Designing a minibinder against a Pseudomonas DUF2384 protein

How can a small helical protein cover exposed hydrophobic side chains while also satisfying the charges and backbone groups among them? That is the problem posed by this site on a DUF2384 domain-containing protein from Pseudomonas. All structures and binding changes here are computed, not measured.

Target sequence: MRYWIVDGCAEEAGWVRLGIPAQGDALLTLIRAGFPFCILERVGHEFQLTPKQLRERLAIPASTLRRRRQSGRFTPGESDQLFQLVGVLTCVYALFEGDVAQAQAWMGKPMYGLGGRCANDMLGTQVERQALLTLVGQIEHGVLS

Starting binder, 74 residues: GKSPRRLAALLMAEVYAVPEGATPEARDAHFERIIALIEAAEGLGVSPEELAENIPDPELRELFEEALRRRRRR

In silico complex, binder last:
């Protein structure tokens, strides 16, 4: 059920820059081991998000994030959440061909397809992330379907 | 956008955005951005009328049709 995954090879290049295997056994192994904390910093750099913005979107308390920085690794559950967030951000930024300013501006606007909510507020639960991916899919593929 | 498909996607992304505020000026600015994207898409061979037919939400389809009407009145 991967209808909302962005088409094309650009998705894989973004994953490589982050140090996250995009799929397969290597990804499963890394998630079970827990992502190294440095992956969060790479995500912030790639999508131009501050640590505060990332923490809030992952719904991770500041004290928990401090402990993860000290331990050097996230839990498997936190790693899965980070993986899912990256997937959504990749799809949204692809709409704007990597123009970060345009993508971030769009994510801050209320959307008719999200009941007037902003994409930035739809990243904390899987149901919300899926609704956002459905909208992105409508935009990306509705041109021909 | 560089490709017709990508430009159509950018146009639809703007159509889905709710205007910032309820003022007539905000609505007019939103329509002007949509019209500019329609003109760019037409320049690459995209049919905005066909795009309108593929908008599933009838209220958004009417918003897009209104942008097309405004463009034609010029």
């Amino acid at each position: 059920m991967r209808y909302w995954i962005v088409d094309g090879c650009a998705e894989e290049a973004g994953w490589v820059r982050l140090g996250i295997p995009a799929q397969g056994d290597a990804l499963l192994t890394l998630i079970r081991a827990g992502f190294p904390f440095c992956i969060l910093e790479r995500v912030g750099h790639e999508f131009q998000l501050t640590p505060k913005q990332l923490r809030e979107r992952l719904a991770i308390p500041a004290s928990t994030l401090r402990r993860r920085r000290q331990s050097g690794r996230f839990t498997p559950g936190e790693s899965d959440q980070l993986f899912q967030l990256v997937g959504v951000l990749t799809c949204v930024y692809a709409l704007f061909e990597g123009d970060v300013a345009q993508a971030q501006a769009w994510m801050g606007k209320p959307m008719y397809g999200l009941g007037g909510r902003c994409a930035n507020d739809m990243l904390g639960t899987q149901v919300e992330r899926q609704a956002l991916l459905t909208l992105v899919g409508q935009i990306e593929h509705g041109v021909l379907s | 956008g560089k490709s017709p498909r990508r430009l159509a996607a950018l146009l639809m992304a703007e159509v889905y955005a709710v205007p910032e505020g309820a003022t007539p000026e905000a609505r007019d600015a939103h329509f002007e951005r949509i019209i500019a994207l329609i003109e760019a898409a037409e320049g690459l061979g995209v049919s905005p009328e066909e795009l309108a037919e593929n908008i599933p939400d009838p209220e958004l389809r009417e918003l897009f049709e209104e942008a097309l009407r405004r463009r034609r009145r010029r």

Each mutant is made from the reference, the best design so far, which is initially the starting binder. Edited residues always belong to the binder.

Briefly, what does lysine in place of Ala9 do to binding? It improves it, by prediction. Alanine, on the first helix, only grazes the target. Lysine lies against the target's Leu95, Glu97 and Val143 and forms a salt bridge with Glu97, so its hydrocarbon stem and charged tip both seem useful. This mutant becomes the reference.

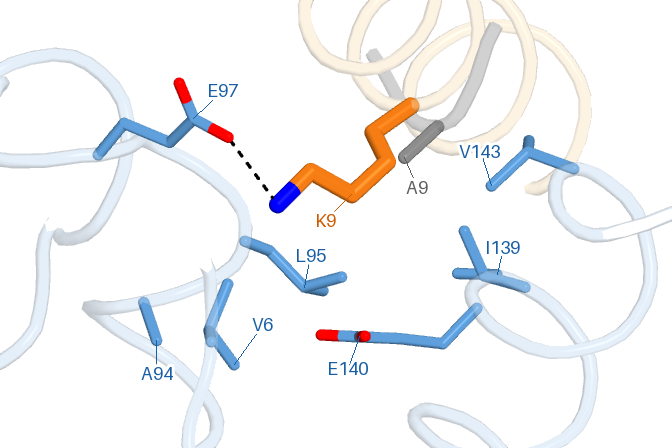
Lysine (orange) in place of Ala9 (gray), with target residues in blue, including Leu95, Glu97 and Val143. Each close-up shows one of several predicted models, with close polar atoms joined by dashes; the description keeps to bonds found in a majority of the models.

Would lysine in place of Val18 help or hurt the interaction? It is predicted to help. This loop position keeps its backbone hydrogen bond to the target's Pro110 and its packing against Pro110 and Tyr112, while losing contact with Met111. These contacts do not explain the gain. The edit is carried forward.

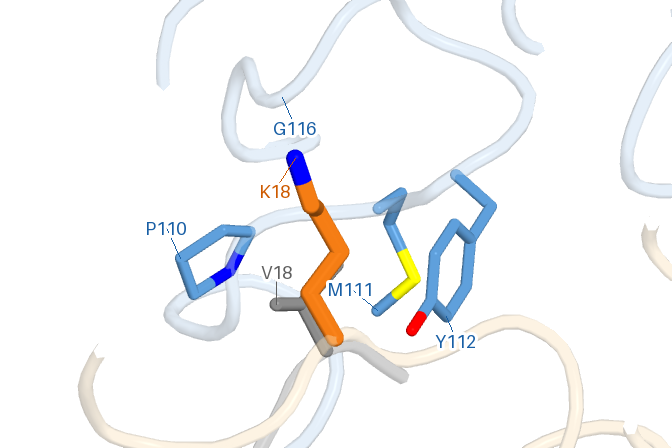
Lysine in place of Val18, near the target's Pro110, Met111 and Tyr112.

Does asparagine in place of Tyr16, with phenylalanine in place of Pro19, weaken or strengthen the association? It greatly weakens the predicted association, leaving no reliable placement for the binder. Tyr16 covers the target's Leu135 and Ile139 and shares a backbone hydrogen bond with Tyr112, which the binder's Pro19 only brushes. Losing the tyrosine ring is a plausible cause, but the edits are not separated.

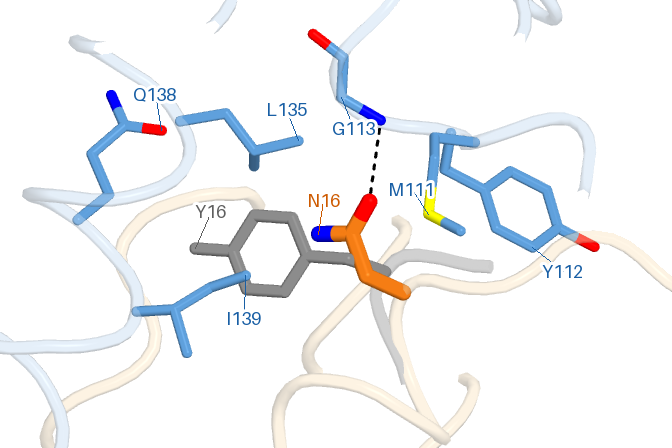
Asparagine in place of Tyr16, near the target's Tyr112, Leu135 and Ile139.

What is the effect on binding of leucine in place of Met12? Essentially none is predicted. Methionine touches the target's Val143, and leucine adds Ile139 and Gly142. Either hydrophobic side chain apparently serves, and the reference keeps methionine.

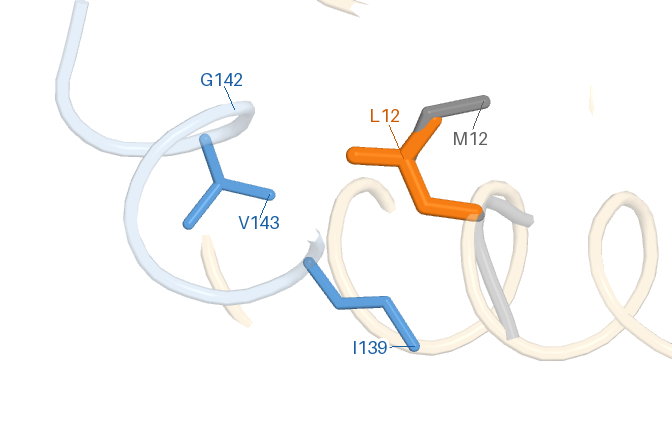
Leucine in place of Met12, near the target's Ile139, Gly142 and Val143.

Would alanine in place of Arg6, with glutamate in place of Ala40, help or hurt? The pair helps modelled binding. Position 6 gives up a salt bridge with the target's Asp99 but still touches Glu97, while position 40 has no lasting contact either way. The binder's Lys9 gains a hydrogen bond to the target's backbone at Ala94, which may contribute. Neither edit can be credited alone, and both join the reference.

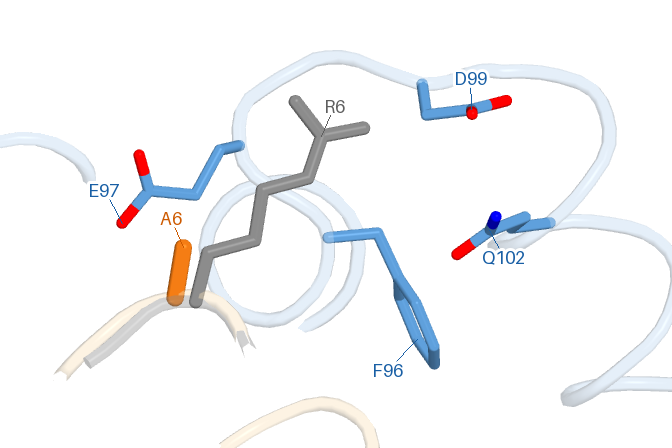
Alanine in place of Arg6, near the target's Glu97 and Asp99.

Does serine in place of Leu10 weaken or strengthen the association? It is expected to weaken it. Leucine rests on the target's Phe96 and Gln102, whereas serine hardly reaches Gln102, and the binder's Lys9 loses its hydrogen bond. A small polar side chain probably leaves the target's aromatic ring poorly covered.

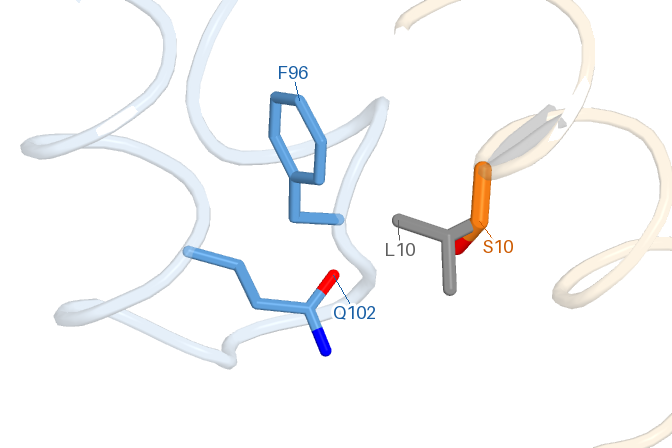
Serine in place of Leu10, near the target's Phe96 and Gln102.

What do phenylalanine in place of Leu10 and histidine in place of Asn54 do to binding? They impair it in the prediction. Phenylalanine keeps leucine's partners, but histidine loses asparagine's hydrogen bond to the target's Gly142 backbone. The binder's Pro19 and Pro56 also slip off the target's Tyr112 and Gln138, respectively. Either larger side chain could be responsible.

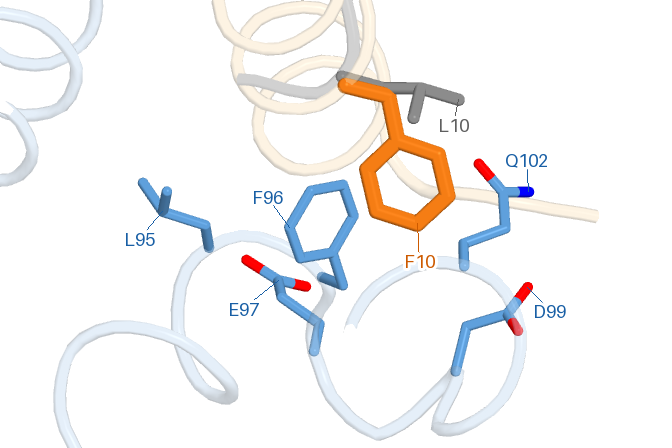
Phenylalanine in place of Leu10, near the target's Phe96 and Gln102.

Would aspartate in place of Glu39 help or hurt? Neither, really, as modelled. Neither acid makes lasting target contact from the second helix, which probably explains the indifference, although the binder's Met12 picks up the target's Ile139. The reference stands.

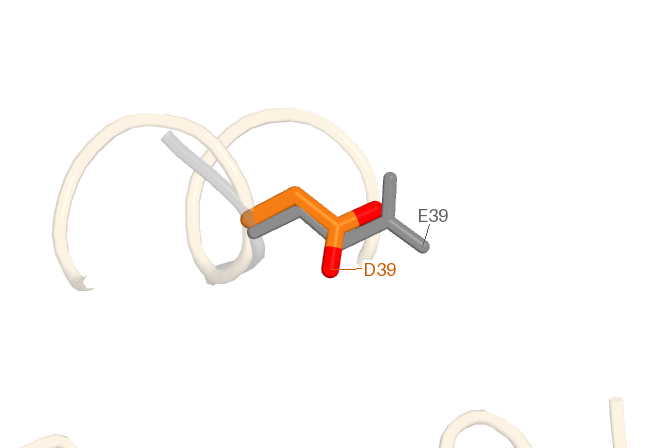
Aspartate in place of Glu39, with no target residue close enough to draw.

Does valine in place of Ala8 weaken or strengthen the association? It weakens the computed association sharply. Both residues touch the target's Val143, but the binder's Lys9 loses its hydrogen bond and its packing against the target's Glu97, and the binder's Pro19 leaves the target's Tyr112. A branched side chain may be too bulky here, shifting the helix.

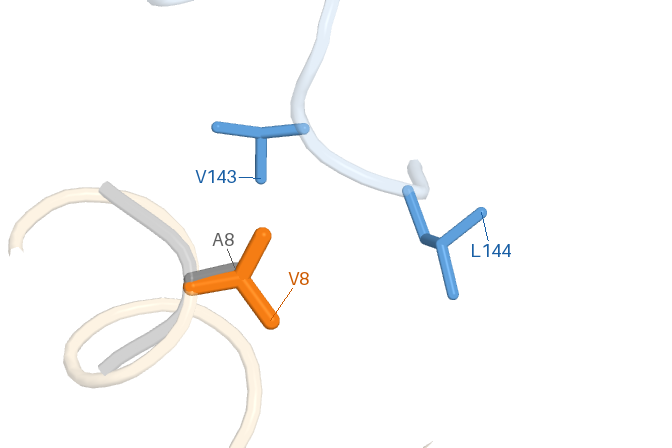
Valine in place of Ala8, near the target's Val143 and Leu144.

In brief, how does glutamate in place of Arg5 affect binding? It has no real predicted effect. A salt bridge with the target's Glu140 becomes a pairing of like charges, while contact with Leu144 persists. The binder's Lys9 loses some contacts, and its Lys18 gains the target's Gly116. The bridge appears dispensable, but the edit is not kept.

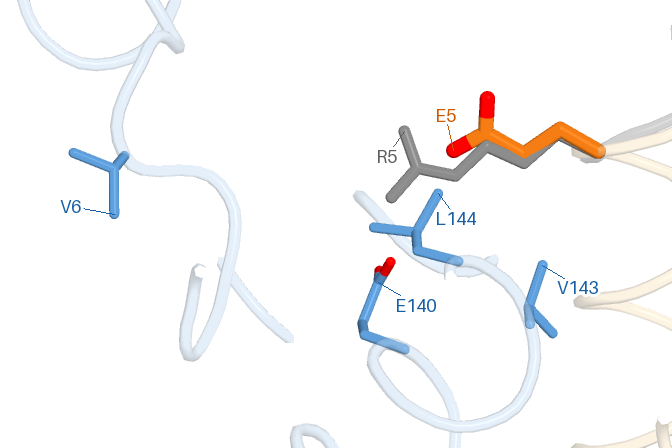
Glutamate in place of Arg5, near the target's Glu140 and Leu144.

Would leucine in place of Met12, with glutamine in place of Pro56, help or hurt? Together they hurt predicted binding. Leucine keeps the target's Val143 and adds Gly142, but glutamine loses proline's contact with Gln138. Since leucine alone is neutral in an earlier reference, the proline edit is the likelier cause.

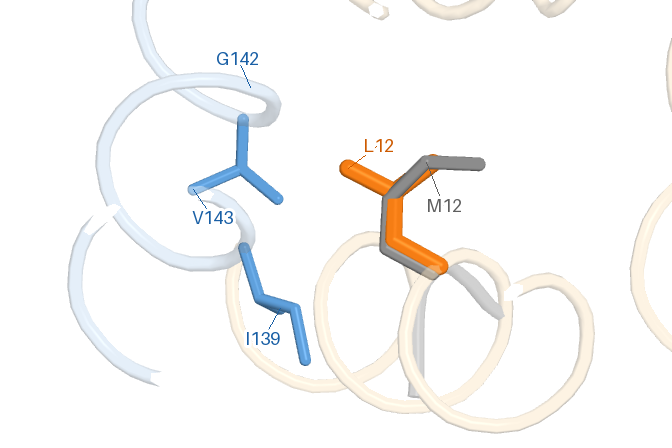
Leucine in place of Met12, beside the target's Gly142 and Val143.

Does valine in place of Pro19, with leucine in place of Pro56, weaken or strengthen the association? It greatly weakens it in the model. The prolines lie against the target's Tyr112 and Gln138, respectively, and neither replacement holds a contact. Their rigid rings may shape the loops, though their separate shares are unknown.

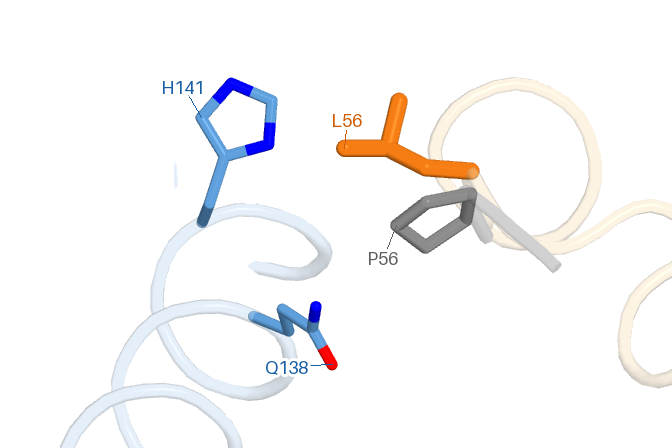
Leucine in place of Pro56, near the target's Gln138 and His141.

What does isoleucine in place of Leu51 do to binding? It is predicted to impair it. Leucine reaches the target's Val143 from the third helix, while its isomer makes no sustained contact. Where the side chain branches seems to matter.

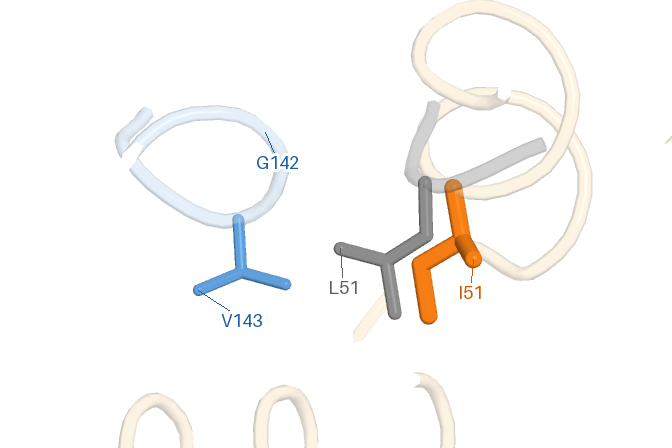
Isoleucine in place of Leu51, near the target's Gly142 and Val143.

Would serine in place of Leu10, with leucine in place of Met12, help or hurt? They hurt the modelled interaction. Serine hydrogen-bonds to the target's Gln102 but leaves Phe96, and position 12 moves from the target's Val143 to Ile139 and Gly142. The result matches serine alone, suggesting that a polar bond cannot replace the lost packing.

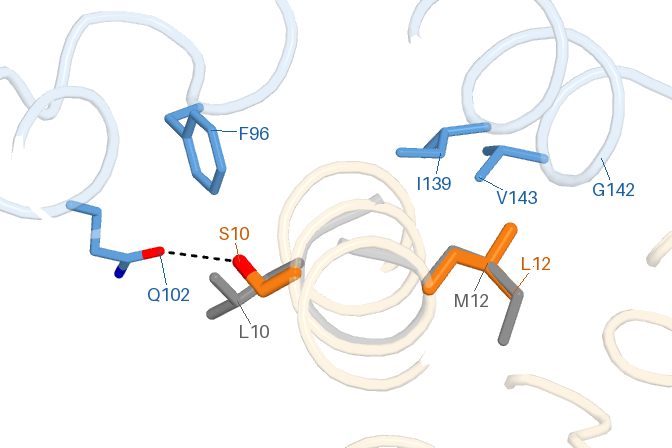
Serine in place of Leu10 and leucine in place of Met12, near the target's Phe96, Gln102 and Ile139.

Does methionine in place of Ala17 weaken or strengthen the association? It does neither, by prediction. Methionine keeps the target's Lys109 and Met111 and adds Trp106, while the salt bridge to Lys109 passes from the binder's Glu14 to its Glu20. The flexible chain seems to fit without benefit, so alanine stays.

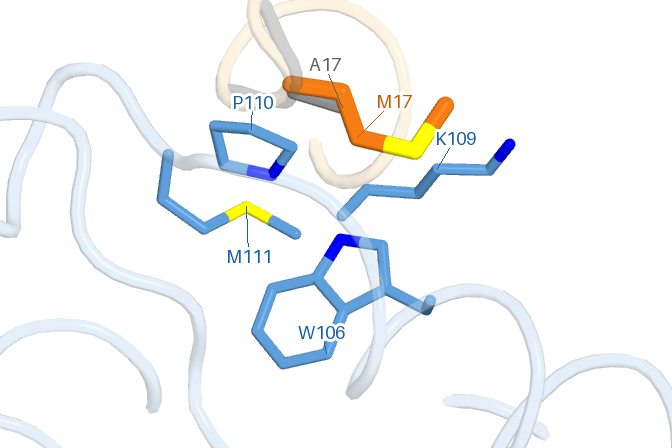
Methionine in place of Ala17, near the target's Trp106, Lys109 and Met111.

Briefly, how does tyrosine in place of Ala17 affect binding? It severely impairs predicted binding. Tyrosine keeps the target's Lys109 but trades Met111 for Pro110. The binder's Ala6 and Lys9 stop packing against the target's Glu97, and Lys9 loses its hydrogen bond. Unlike methionine, a rigid ring may lever the first helix away.

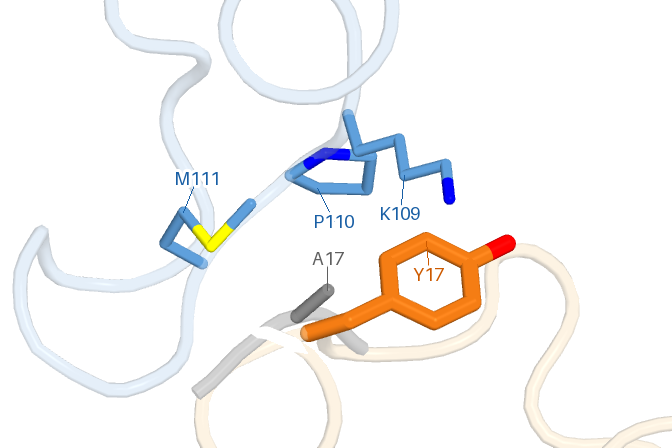
Tyrosine in place of Ala17, near the target's Lys109, Pro110 and Met111.

Would phenylalanine in place of Asn54 help or hurt? It is expected to hurt badly. The ring spreads over the target's Gly142, Val143 and Leu144 but cannot make asparagine's hydrogen bond to Gly142. The binder's Lys9, Lys18 and Pro19 also lose contacts, suggesting that added bulk disturbs the wider fit.

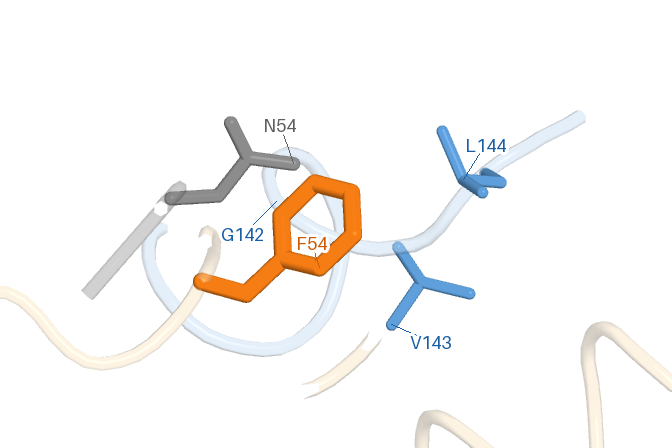
Phenylalanine in place of Asn54, near the target's Gly142, Val143 and Leu144.

Does aspartate in place of Ala8, with tryptophan in place of Met12, weaken or strengthen the association? It weakens the predicted association drastically, and no dependable bound arrangement emerges. Both original residues touch the target's Val143. A buried charge, an oversized ring or both could be at fault.

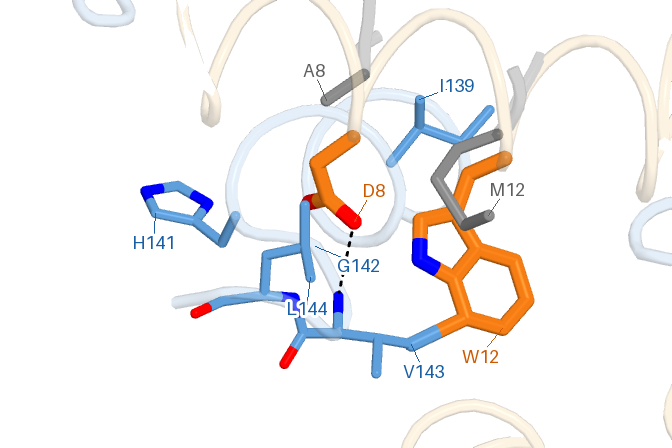
Aspartate in place of Ala8 and tryptophan in place of Met12, near the target's Ile139 and Val143.

The best design overall carries alanine in place of Arg6, lysine in place of Ala9, lysine in place of Val18 and glutamate in place of Ala40. Its predicted binding is far better than the starting binder's, and its interface is modelled with confidence.

Final sequence: GKSPRALAKLLMAEVYAKPEGATPEARDAHFERIIALIEEAEGLGVSPEELAENIPDPELRELFEEALRRRRRR

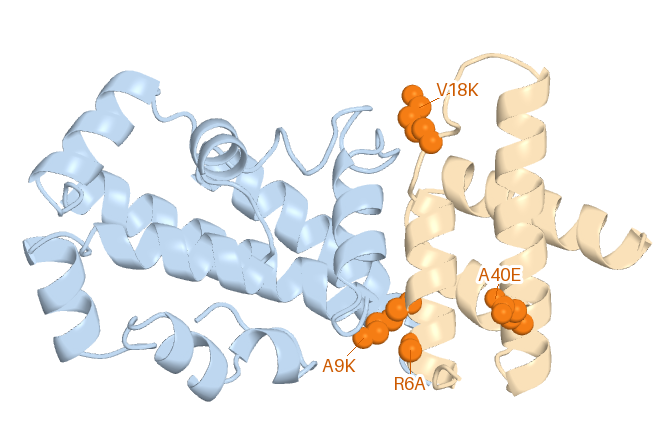
The final complex, with the target pale blue, the binder pale orange and the changed side chains as orange spheres.

The predictions favor a first helix that fits closely over the target's hydrophobic residues: a small alanine at position 8, leucine at 10 against the target's Phe96, methionine or leucine at 12, and probably tyrosine at 16 over the target's Leu135 and Ile139. Lysine is favored at 9, where it pairs with the target's Glu97, and at 18 in the following loop. Support appears to come from the binder's Leu51, its hydrogen-bonding Asn54 and its prolines at 19 and 56, although the prolines are changed only alongside other edits.

The binder's positions 5 and 39 tolerate the edits tried, and 17 accepts alanine or methionine. The predictions disfavor added bulk at 8, serine at 10, isoleucine at 51 and aromatic rings at 17 or 54, even where a ring reaches new target residues.